# Mutating a nanobody against a halobacterial RelE family toxin

The target is a RelE family toxin of a type II toxin-antitoxin system from Halobacteria, or possibly one domain of it.

Target sequence: MTYIIDYNNDAADVYSGIDRNRKDIVVNKLYDIATNEFRQPWEWDYKEVHTRAADGRLRVGDDLRVFMSVDQDAEVLRVSDVGHRENLY

Starting nanobody, numbered sequentially along the chain: EVQLAESGGGLVEPGGSLRLSCAASGRTISNDILGWGRQAPGKQRELVATIYLDGSLNYVDSVKGRFTISRDNAKNTVYLQMNSLKPEDTAVYYCNALDVSHPIIGRLSWGQGTQVTVSS

Modelled complex:
């Protein structure tokens, strides 16, 4: 069984431009979510939202937010936006 | 595409030890996030141990101090050393690898599993 983490173009551009430590924190959290098949989102600083083409927002470190949706049937974590909390409102 | 093959499972008495191996083929996994999960009968699969990209480790609380995850990049292999085994550790153990080299798509792969049975 294989989960795919799929960044849309805007999220991929932001992700590619952040520093290595922040990239690592983002991908580490997405790994934890994918390996747990999105069963316990409340343990990952996850909050339901309906913005930025996303179903949820994941807090990453002090200043990053990852907007994402989960398709459990297709086993895909779709990342639709990445950004600093103050710039994402 | 990576293929993962677990080995080293078996039957062991409580308090015993086992070392699981996960050999990767098809590509190198030296820059992957690597882990072990397990699935006990009638339960959902749970993550047991992880090696993150920076080399930091994480374990589920129930195995801390008893299990050790490690890697040997020259052999393209990840290991799980399991000490002080308990009946509650009985499960099929699966290794996994997340390929993070692609800028847009990360692929998480799981192996076929190896049975570990801890019983008197």
């Amino acid at each position: 069984m294989t989960y795919i983490i799929d960044y849309n173009n805007d999220a991929a551009d932001v992700y590619s431009g952040i520093d290595r430590n922040r990239k690592d924190i983002v991908v580490n959290k997405l790994y934890d979510i994918a390996t747990n098949e999105f069963r316990q989102p409340w343990e990952w600083d996850y909050k339901e939202v309906h913005t930025r083409a996303a179903d949820g927002r994941l807090r990453v470190g002090d200043d990053l937010r990852v907007f994402m949706s989960v398709d459990q049937d297709a086993e895909v974590l779709r990342v639709s936006d990445v950004g600093h909390r103050e710039n994402l409102y | 595409e990576v293929q993962l093959a677990e080995s080293g499972g078996g039957l062991v008495e409580p308090g015993g030890s086992l070392r699981l191996s996960c050999a990767a083929s098809g590509r190198t996994i030296s820059n992957d996030i690597l882990g072990w999960g397990r699935q006990a009968p009638g339960k959902q699969r749970e993550l047991v141990a992880t090696i993150y990209l920076d080399g930091s480790l994480n374990y589920v609380d129930s195995v801390k101090g008893r299990f050790t995850i490690s890697r040997d990049n020259a052999k393209n292999t990840v290991y799980l050393q399991m000490n002080s085994l308990k009946p509650e550790d009985t499960a099929v153990y699966y290794c996994n690898a997340l390929d993070v080299s692609h800028p847009i798509i990360g692929r998480l792969s799981w192996g076929q599993g190896t049975q570990v049975t801890v019983s008197s």

All structures and effects on binding described here are computed predictions, not laboratory measurements.

## Mutant 1: Ile105→Leu

Predicted affinity after Ile105→Leu stands about level with that of the template, meaning the best design so far, here the starting nanobody. In the binder's CDR3, Ile105 only grazes target Ile4, Ile5 and Asp6, while leucine settles against Asp6. A hydrocarbon side chain has little to offer a carboxylate, which may be why the closer contact earns nothing. Ile105 stays.

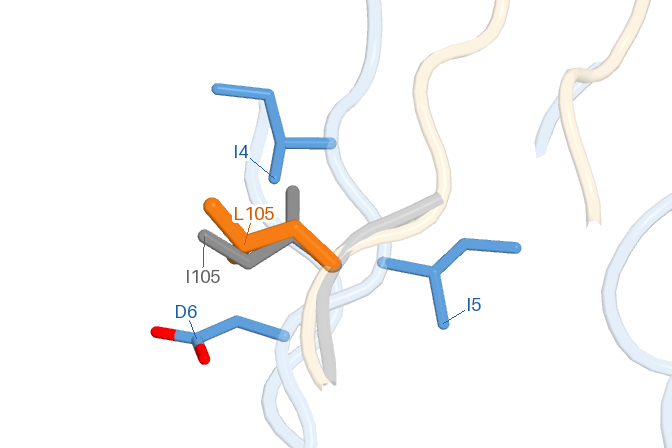
Ile105→Leu beside target Ile4, Ile5 and Asp6, with the old side chain gray, the new one orange and target residues blue. Each close-up shows one of several predicted models, with close polar atoms joined by dashes; a bond that most other predictions lack is treated as absent in the text.

## Mutant 2: Ile104→Trp

Swapped into the template, Ile104→Trp leaves modelled binding essentially unaltered. This CDR3 residue makes a main-chain hydrogen bond with target Tyr7 and also packs against it. Tryptophan preserves the bond but lies against target Ala12 instead. It appears to trade one nonpolar contact for another of similar worth, and the mutation is not kept.

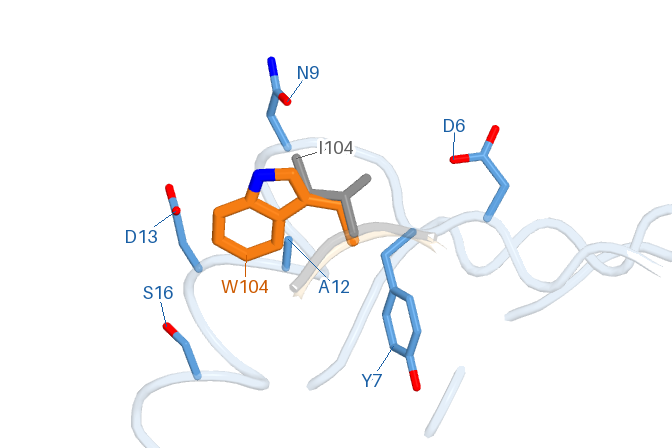
Ile104→Trp with target Asp6, Tyr7, Asn9, Ala12, Asp13 and Ser16.

## Mutant 3: Gly106→Gln

The predicted effect of Gly106→Gln on binding, judged against the template, is an improvement. Gly106 belongs to a stretch of CDR3 that pairs, backbone to backbone, with the target's N-terminal strand, its own partner being Ile5. Glutamine retains that pairing, packs against target Tyr7 and hydrogen-bonds to both Tyr7 and Tyr15. Further along, binder Trp110 gains a main-chain bond with target Met1.

A long side chain with an amide tip suits tyrosines, which offer both a ring to lie on and a hydroxyl to bond with. Replacing glycine may also steady the strand. This mutant becomes the template.

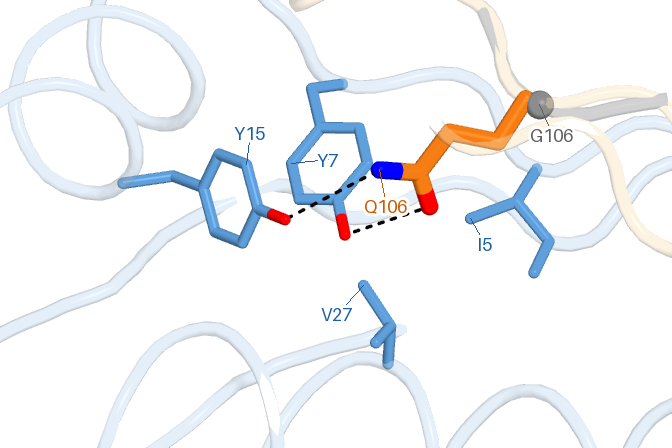
Gly106→Gln among target Ile5, Tyr7, Tyr15 and Val27.

## Mutant 4: Gly35→Leu

Computed affinity after Gly35→Leu falls far below that of the template. Gly35, in the binder's CDR1, sits just within reach of target Tyr31, a residue that binder Ile33, Leu47, Thr50 and Asn96 also contact. With leucine there is no reliable model of the complex, so there are no new contacts to read. My inference is that this crowded spot has no room for the side chain. Glycine is retained.

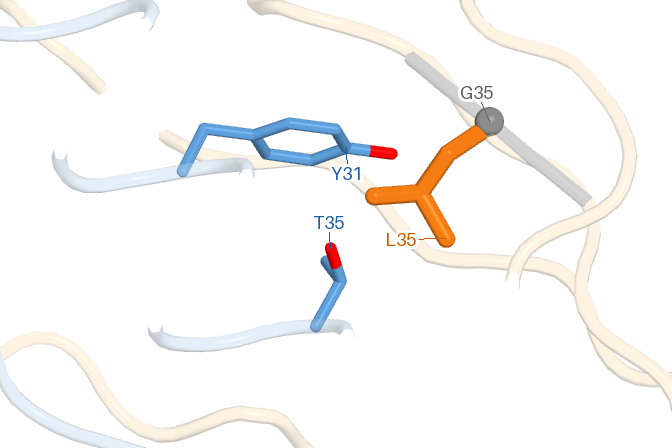
Gly35→Leu laid onto the earlier design's pose, with target Tyr31 and Thr35.

## Mutant 5: Ile33→Tyr + Tyr52→Trp

Introduced together, Ile33→Tyr + Tyr52→Trp impair predicted binding. In CDR1, Ile33 rests on target Val27 and Tyr31; tyrosine keeps Val27 and bonds to Asp24 but gives up Tyr31. In CDR2, Tyr52 lies on target Asn28 and bonds to Asp32, whereas tryptophan packs against Asp24 and Asn28 and moves its hydrogen bond to Asn28.

Both larger rings thus reach toward Asp24 on the target helix. The lost Tyr31 packing is a plausible cost, but the two mutations cannot be separated here, and neither is kept.

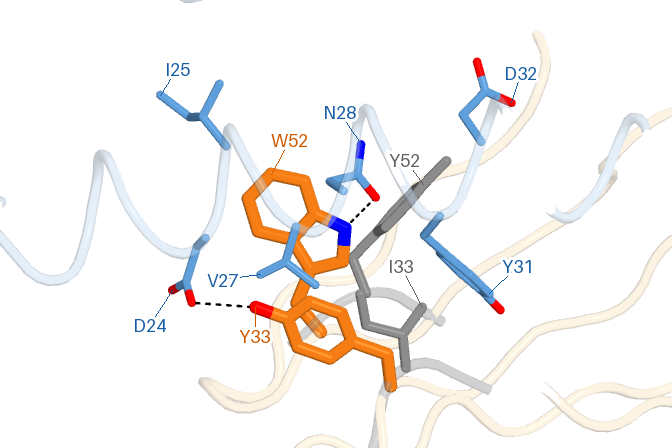
Ile33→Tyr + Tyr52→Trp with target Asp24, Ile25, Val27, Asn28, Tyr31 and Asp32.

## Mutant 6: Gly35→Asn

Judged against the template, the effect of Gly35→Asn is a large reduction in expected binding. Glycine's light contact with target Tyr31 again gives way to a complex that cannot be placed with confidence. Since a polar side chain fares as badly as a nonpolar one, the likely problem is bulk, or a backbone shape that needs glycine. The template keeps Gly35.

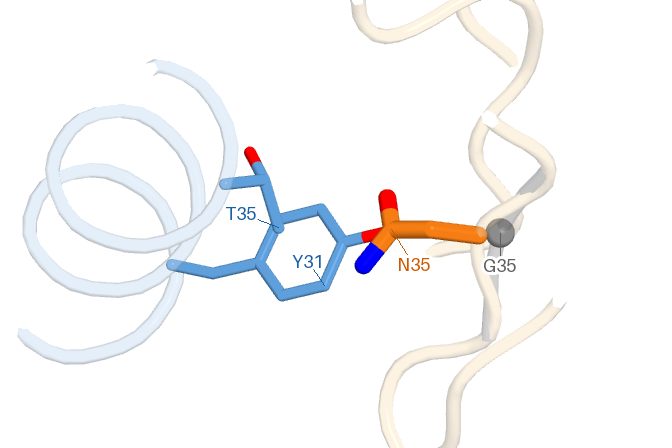
Gly35→Asn superimposed on the earlier design's pose, near target Tyr31 and Thr35.

## Mutant 7: Ile104→Asn

Modelled affinity after Ile104→Asn stands above that of the template. In the current template, Ile104 holds target Tyr7 only through its main chain. Asparagine keeps that bond and uses its side chain to add hydrogen bonds to the Tyr7 backbone and to target Asn9.

Here the target strand ends and turns into a helix, presenting polar groups that a short amide can satisfy. That would explain why asparagine helps where the extra surface of tryptophan does not. Asn104 is carried forward.

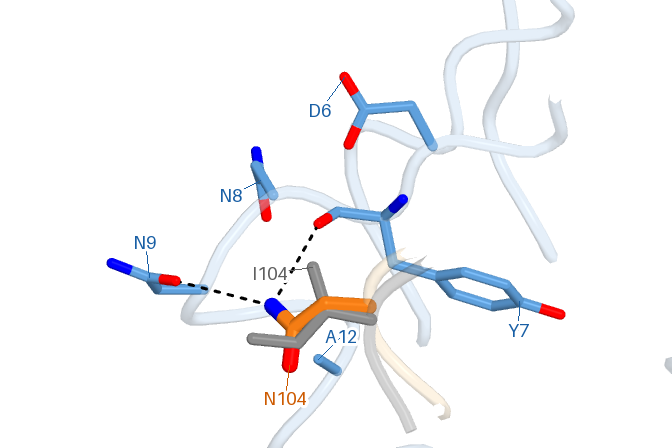
Ile104→Asn beside target Asp6, Tyr7, Asn8, Asn9 and Ala12.

## Mutant 8: Tyr52→Ser

Placed in the template, Tyr52→Ser does not appreciably alter predicted binding. The CDR2 tyrosine's packing on target Asn28 and its bond to Asp32 both go, leaving a serine that just brushes Asn28. Meanwhile binder Leu53 comes to rest on target Val27. Either that contact compensates or the tyrosine contributes less than its contacts suggest. With no gain, Tyr52 remains.

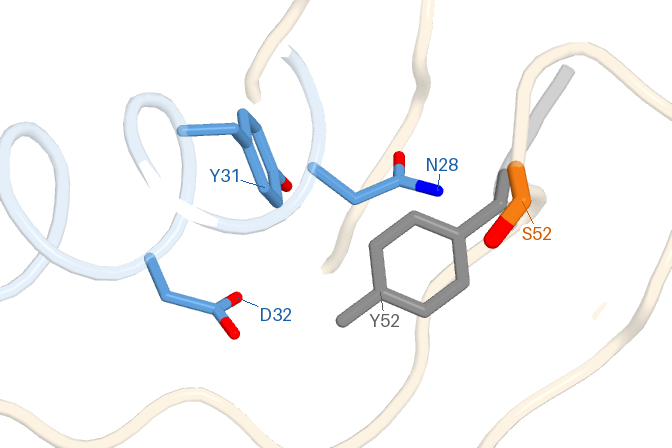
Tyr52→Ser facing target Asn28, Tyr31 and Asp32.

## Mutant 9: Ser109→Lys

The computed effect of Ser109→Lys on binding is roughly neutral. Serine and lysine at this CDR3 position both make only glancing contact with target Met1 and Thr2. The added charge finds no partner, and the side chain probably stays largely in solvent. The template is unchanged.

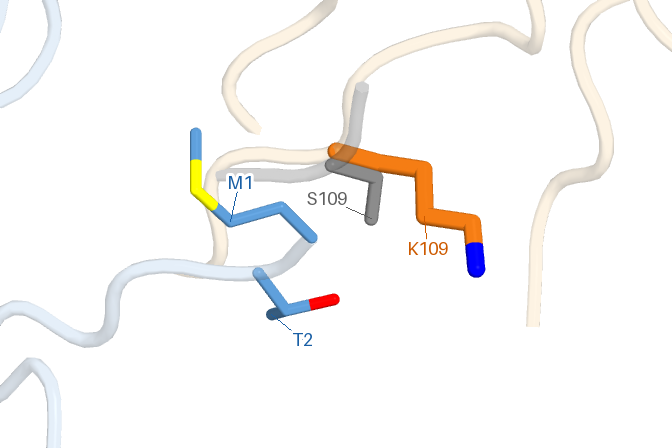
Ser109→Lys next to target Met1 and Thr2.

## Mutant 10: Val100→Gln + Leu108→Phe

After Val100→Gln + Leu108→Phe, both in CDR3, predicted affinity lies far below that of the template. Position 100 changes little: valine skims target Val27 in this template, and glutamine skims Val27 and Tyr15.

Leu108, however, makes a main-chain bond with target Tyr3 and nestles among Tyr3, Tyr31, Ala34 and Thr35, between strand and helix. Phenylalanine keeps Tyr31 and Ala34 and picks up Thr2 and Ile5, but loses Thr35 and Tyr3, backbone bond included. Binder framework residues Gln44 and Arg45 also let go of target Arg39. It looks as though the ring is too large for the site and shifts the binder, although the pair does not isolate its effect. Both mutations are dropped.

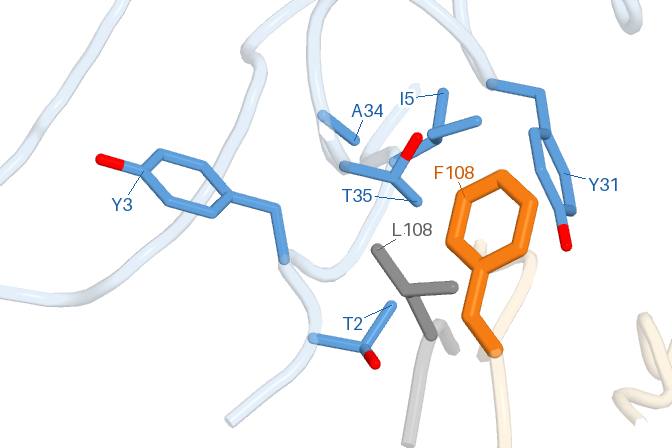
Leu108→Phe among target Thr2, Tyr3, Ile5, Tyr31, Ala34 and Thr35.

## Mutant 11: Arg107→Lys

Swapped into the template, Arg107→Lys makes little difference to modelled binding. The CDR3 arginine packs against target Ile4, and lysine against Thr2 on the same face of the strand. Neither forms a salt bridge, so one long, flexible chain seems to serve as well as the other. Arg107 stays.

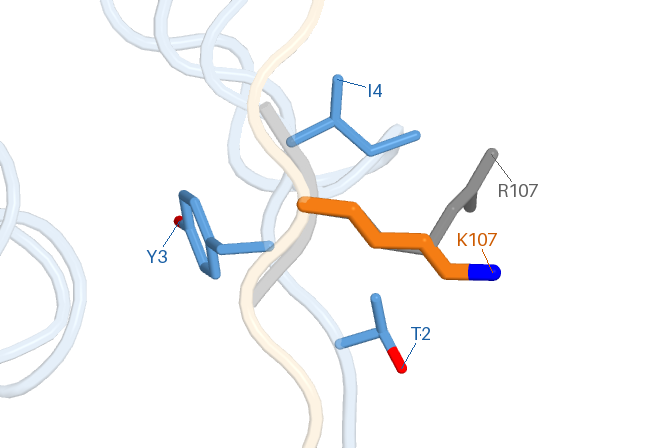
Arg107→Lys alongside target Thr2, Tyr3 and Ile4.

## Mutant 12: Leu98→Phe + His102→Asp

Relative to the template, Leu98→Phe + His102→Asp gives an improvement in predicted binding. Leu98 in CDR3 packs on target Ile5 and Tyr31. Phenylalanine keeps both and extends to Val27, while binder Gln106 gains packing on Ile5. Position 102, also in CDR3, has no persistent target contact as either histidine or aspartate.

Fuller packing of the hydrophobic surface between strand and helix is the natural reading, but an indirect effect of Asp102 on loop shape or charge cannot be excluded. Both mutations enter the template.

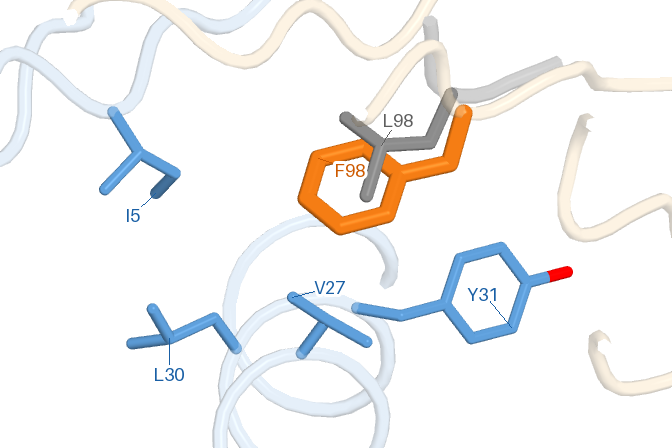
Leu98→Phe with target Ile5, Val27, Leu30 and Tyr31.

## Mutant 13: Gly35→Asn + Arg107→Glu

Expected affinity after Gly35→Asn + Arg107→Glu is far below that of the template. Gly35 normally lies close to target Tyr31 and Arg107 on target Ile4, but this mutant yields no trustworthy docking. Gly35→Asn alone does the same in an earlier template, so it could account for the whole loss, and we learn little about reversing the charge at 107. Neither is kept.

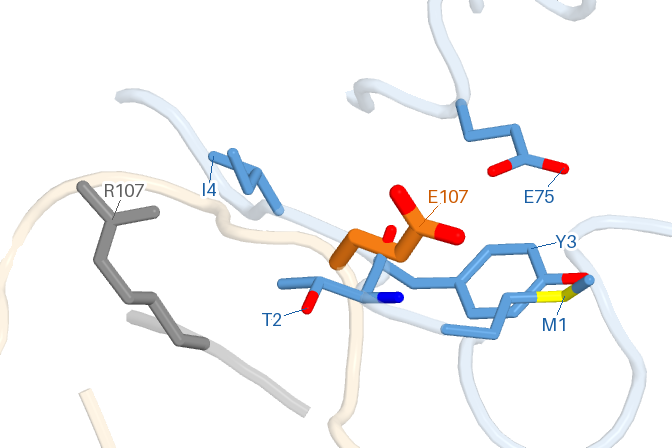
Arg107→Glu laid onto the earlier design's pose, with target Met1, Thr2, Tyr3, Ile4 and Glu75.

## Mutant 14: Phe98→Val + Arg107→Lys

In the template, Phe98→Val + Arg107→Lys severely impairs computed binding. Phe98 spans target Ile5, Val27 and Tyr31, and Arg107 rests on Ile4; once they are replaced, the binder has no dependable placement. Arg107→Lys alone is neutral in an earlier template, so suspicion falls on valine, which is probably too short to fill the space that leucine or phenylalanine occupies. The template stands.

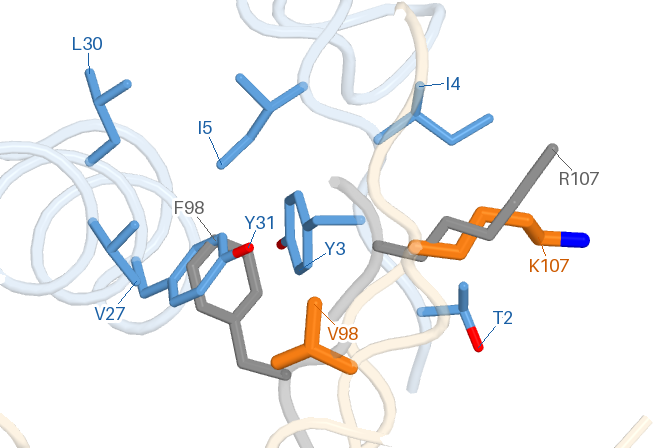
Phe98→Val + Arg107→Lys with target Thr2, Tyr3, Ile4, Ile5, Val27, Leu30 and Tyr31.

## Mutant 15: Asn96→Ile

The predicted effect of Asn96→Ile, judged against the template, is a reduction in binding. At the base of CDR3, Asn96 both packs against target Tyr31 and hydrogen-bonds to it. Isoleucine packs on Tyr31 and Thr35 but cannot make that bond, and binder Thr50 bonds to Tyr31 instead. The substitute apparently falls short, suggesting that the enclosed tyrosine hydroxyl is better served by an amide at 96. Asparagine is retained.

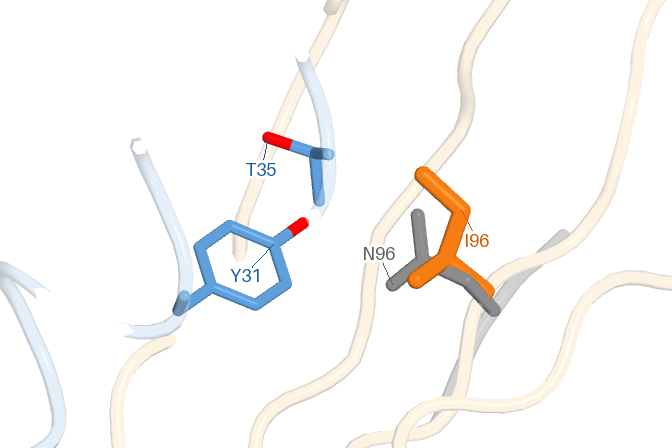
Asn96→Ile beside target Tyr31 and Thr35.

## Mutant 16: Gln106→Tyr

Modelled affinity after Gln106→Tyr stands below that of the template. Like the CDR3 glutamine, tyrosine pairs with the backbone of target Ile5 and packs on Ile5 and Tyr7. It also reaches Val27 and Leu30, and bonds to Tyr15 in place of Tyr7. Binder Val100, however, loses its packing on target Val27. The ring may be crowding out a neighbor, and together with the lost Tyr7 bond this could outweigh the added surface. Gln106 stays.

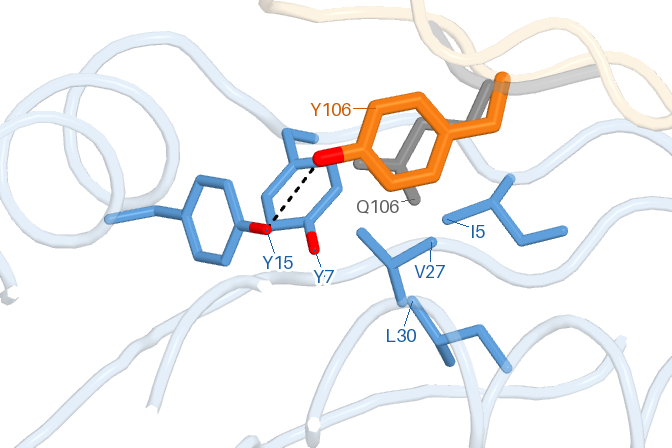
Gln106→Tyr among target Ile5, Tyr7, Tyr15, Val27 and Leu30.

## The resulting design and what the target wants

The best design is mutant 12, which carries Leu98→Phe + His102→Asp + Ile104→Asn + Gly106→Gln. It is predicted to bind far better than the starting nanobody, with a confidently modelled interface.

Final sequence: EVQLAESGGGLVEPGGSLRLSCAASGRTISNDILGWGRQAPGKQRELVATIYLDGSLNYVDSVKGRFTISRDNAKNTVYLQMNSLKPEDTAVYYCNAFDVSDPNIQRLSWGQGTQVTVSS

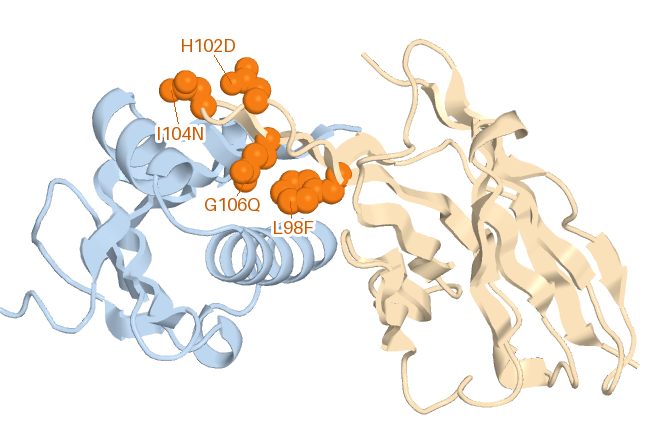
The final complex, with the target pale blue, the binder pale orange and side chains that differ from the start as orange spheres.

The predictions favor a binder that pairs with the target's N-terminal strand, with the backbones of binder residues 104, 106, 108 and 110 bonding to target Tyr7, Ile5, Tyr3 and Met1, respectively. Along that strand they favor amides: a short asparagine at 104 for target Asn9 and the Tyr7 backbone, and a longer glutamine at 106 for Tyr7.

Between strand and helix, the models prefer closely fitted hydrophobic side chains, with phenylalanine at binder position 98 and leucine at 108, though the evidence for both comes from double mutants. Target Tyr31 is the hub, surrounded by these two and by binder Ile33, Leu47, Thr50 and Asn96. It is best served by a hydrogen-bonding side chain at 96 and by glycine at 35. At the rim, binder Gln44 rests on target Arg39 and binder Arg45 forms a salt bridge with target Glu37, although neither binder residue is mutated here.

Binder positions 52, 105, 107 and 109 tolerate the single mutations tried, without predicted gain. The predictions argue against added bulk at 35, a nonpolar residue at 96 and tyrosine at 106, and more tentatively against a small residue at 98, phenylalanine at 108, or larger rings at 33 and 52 together.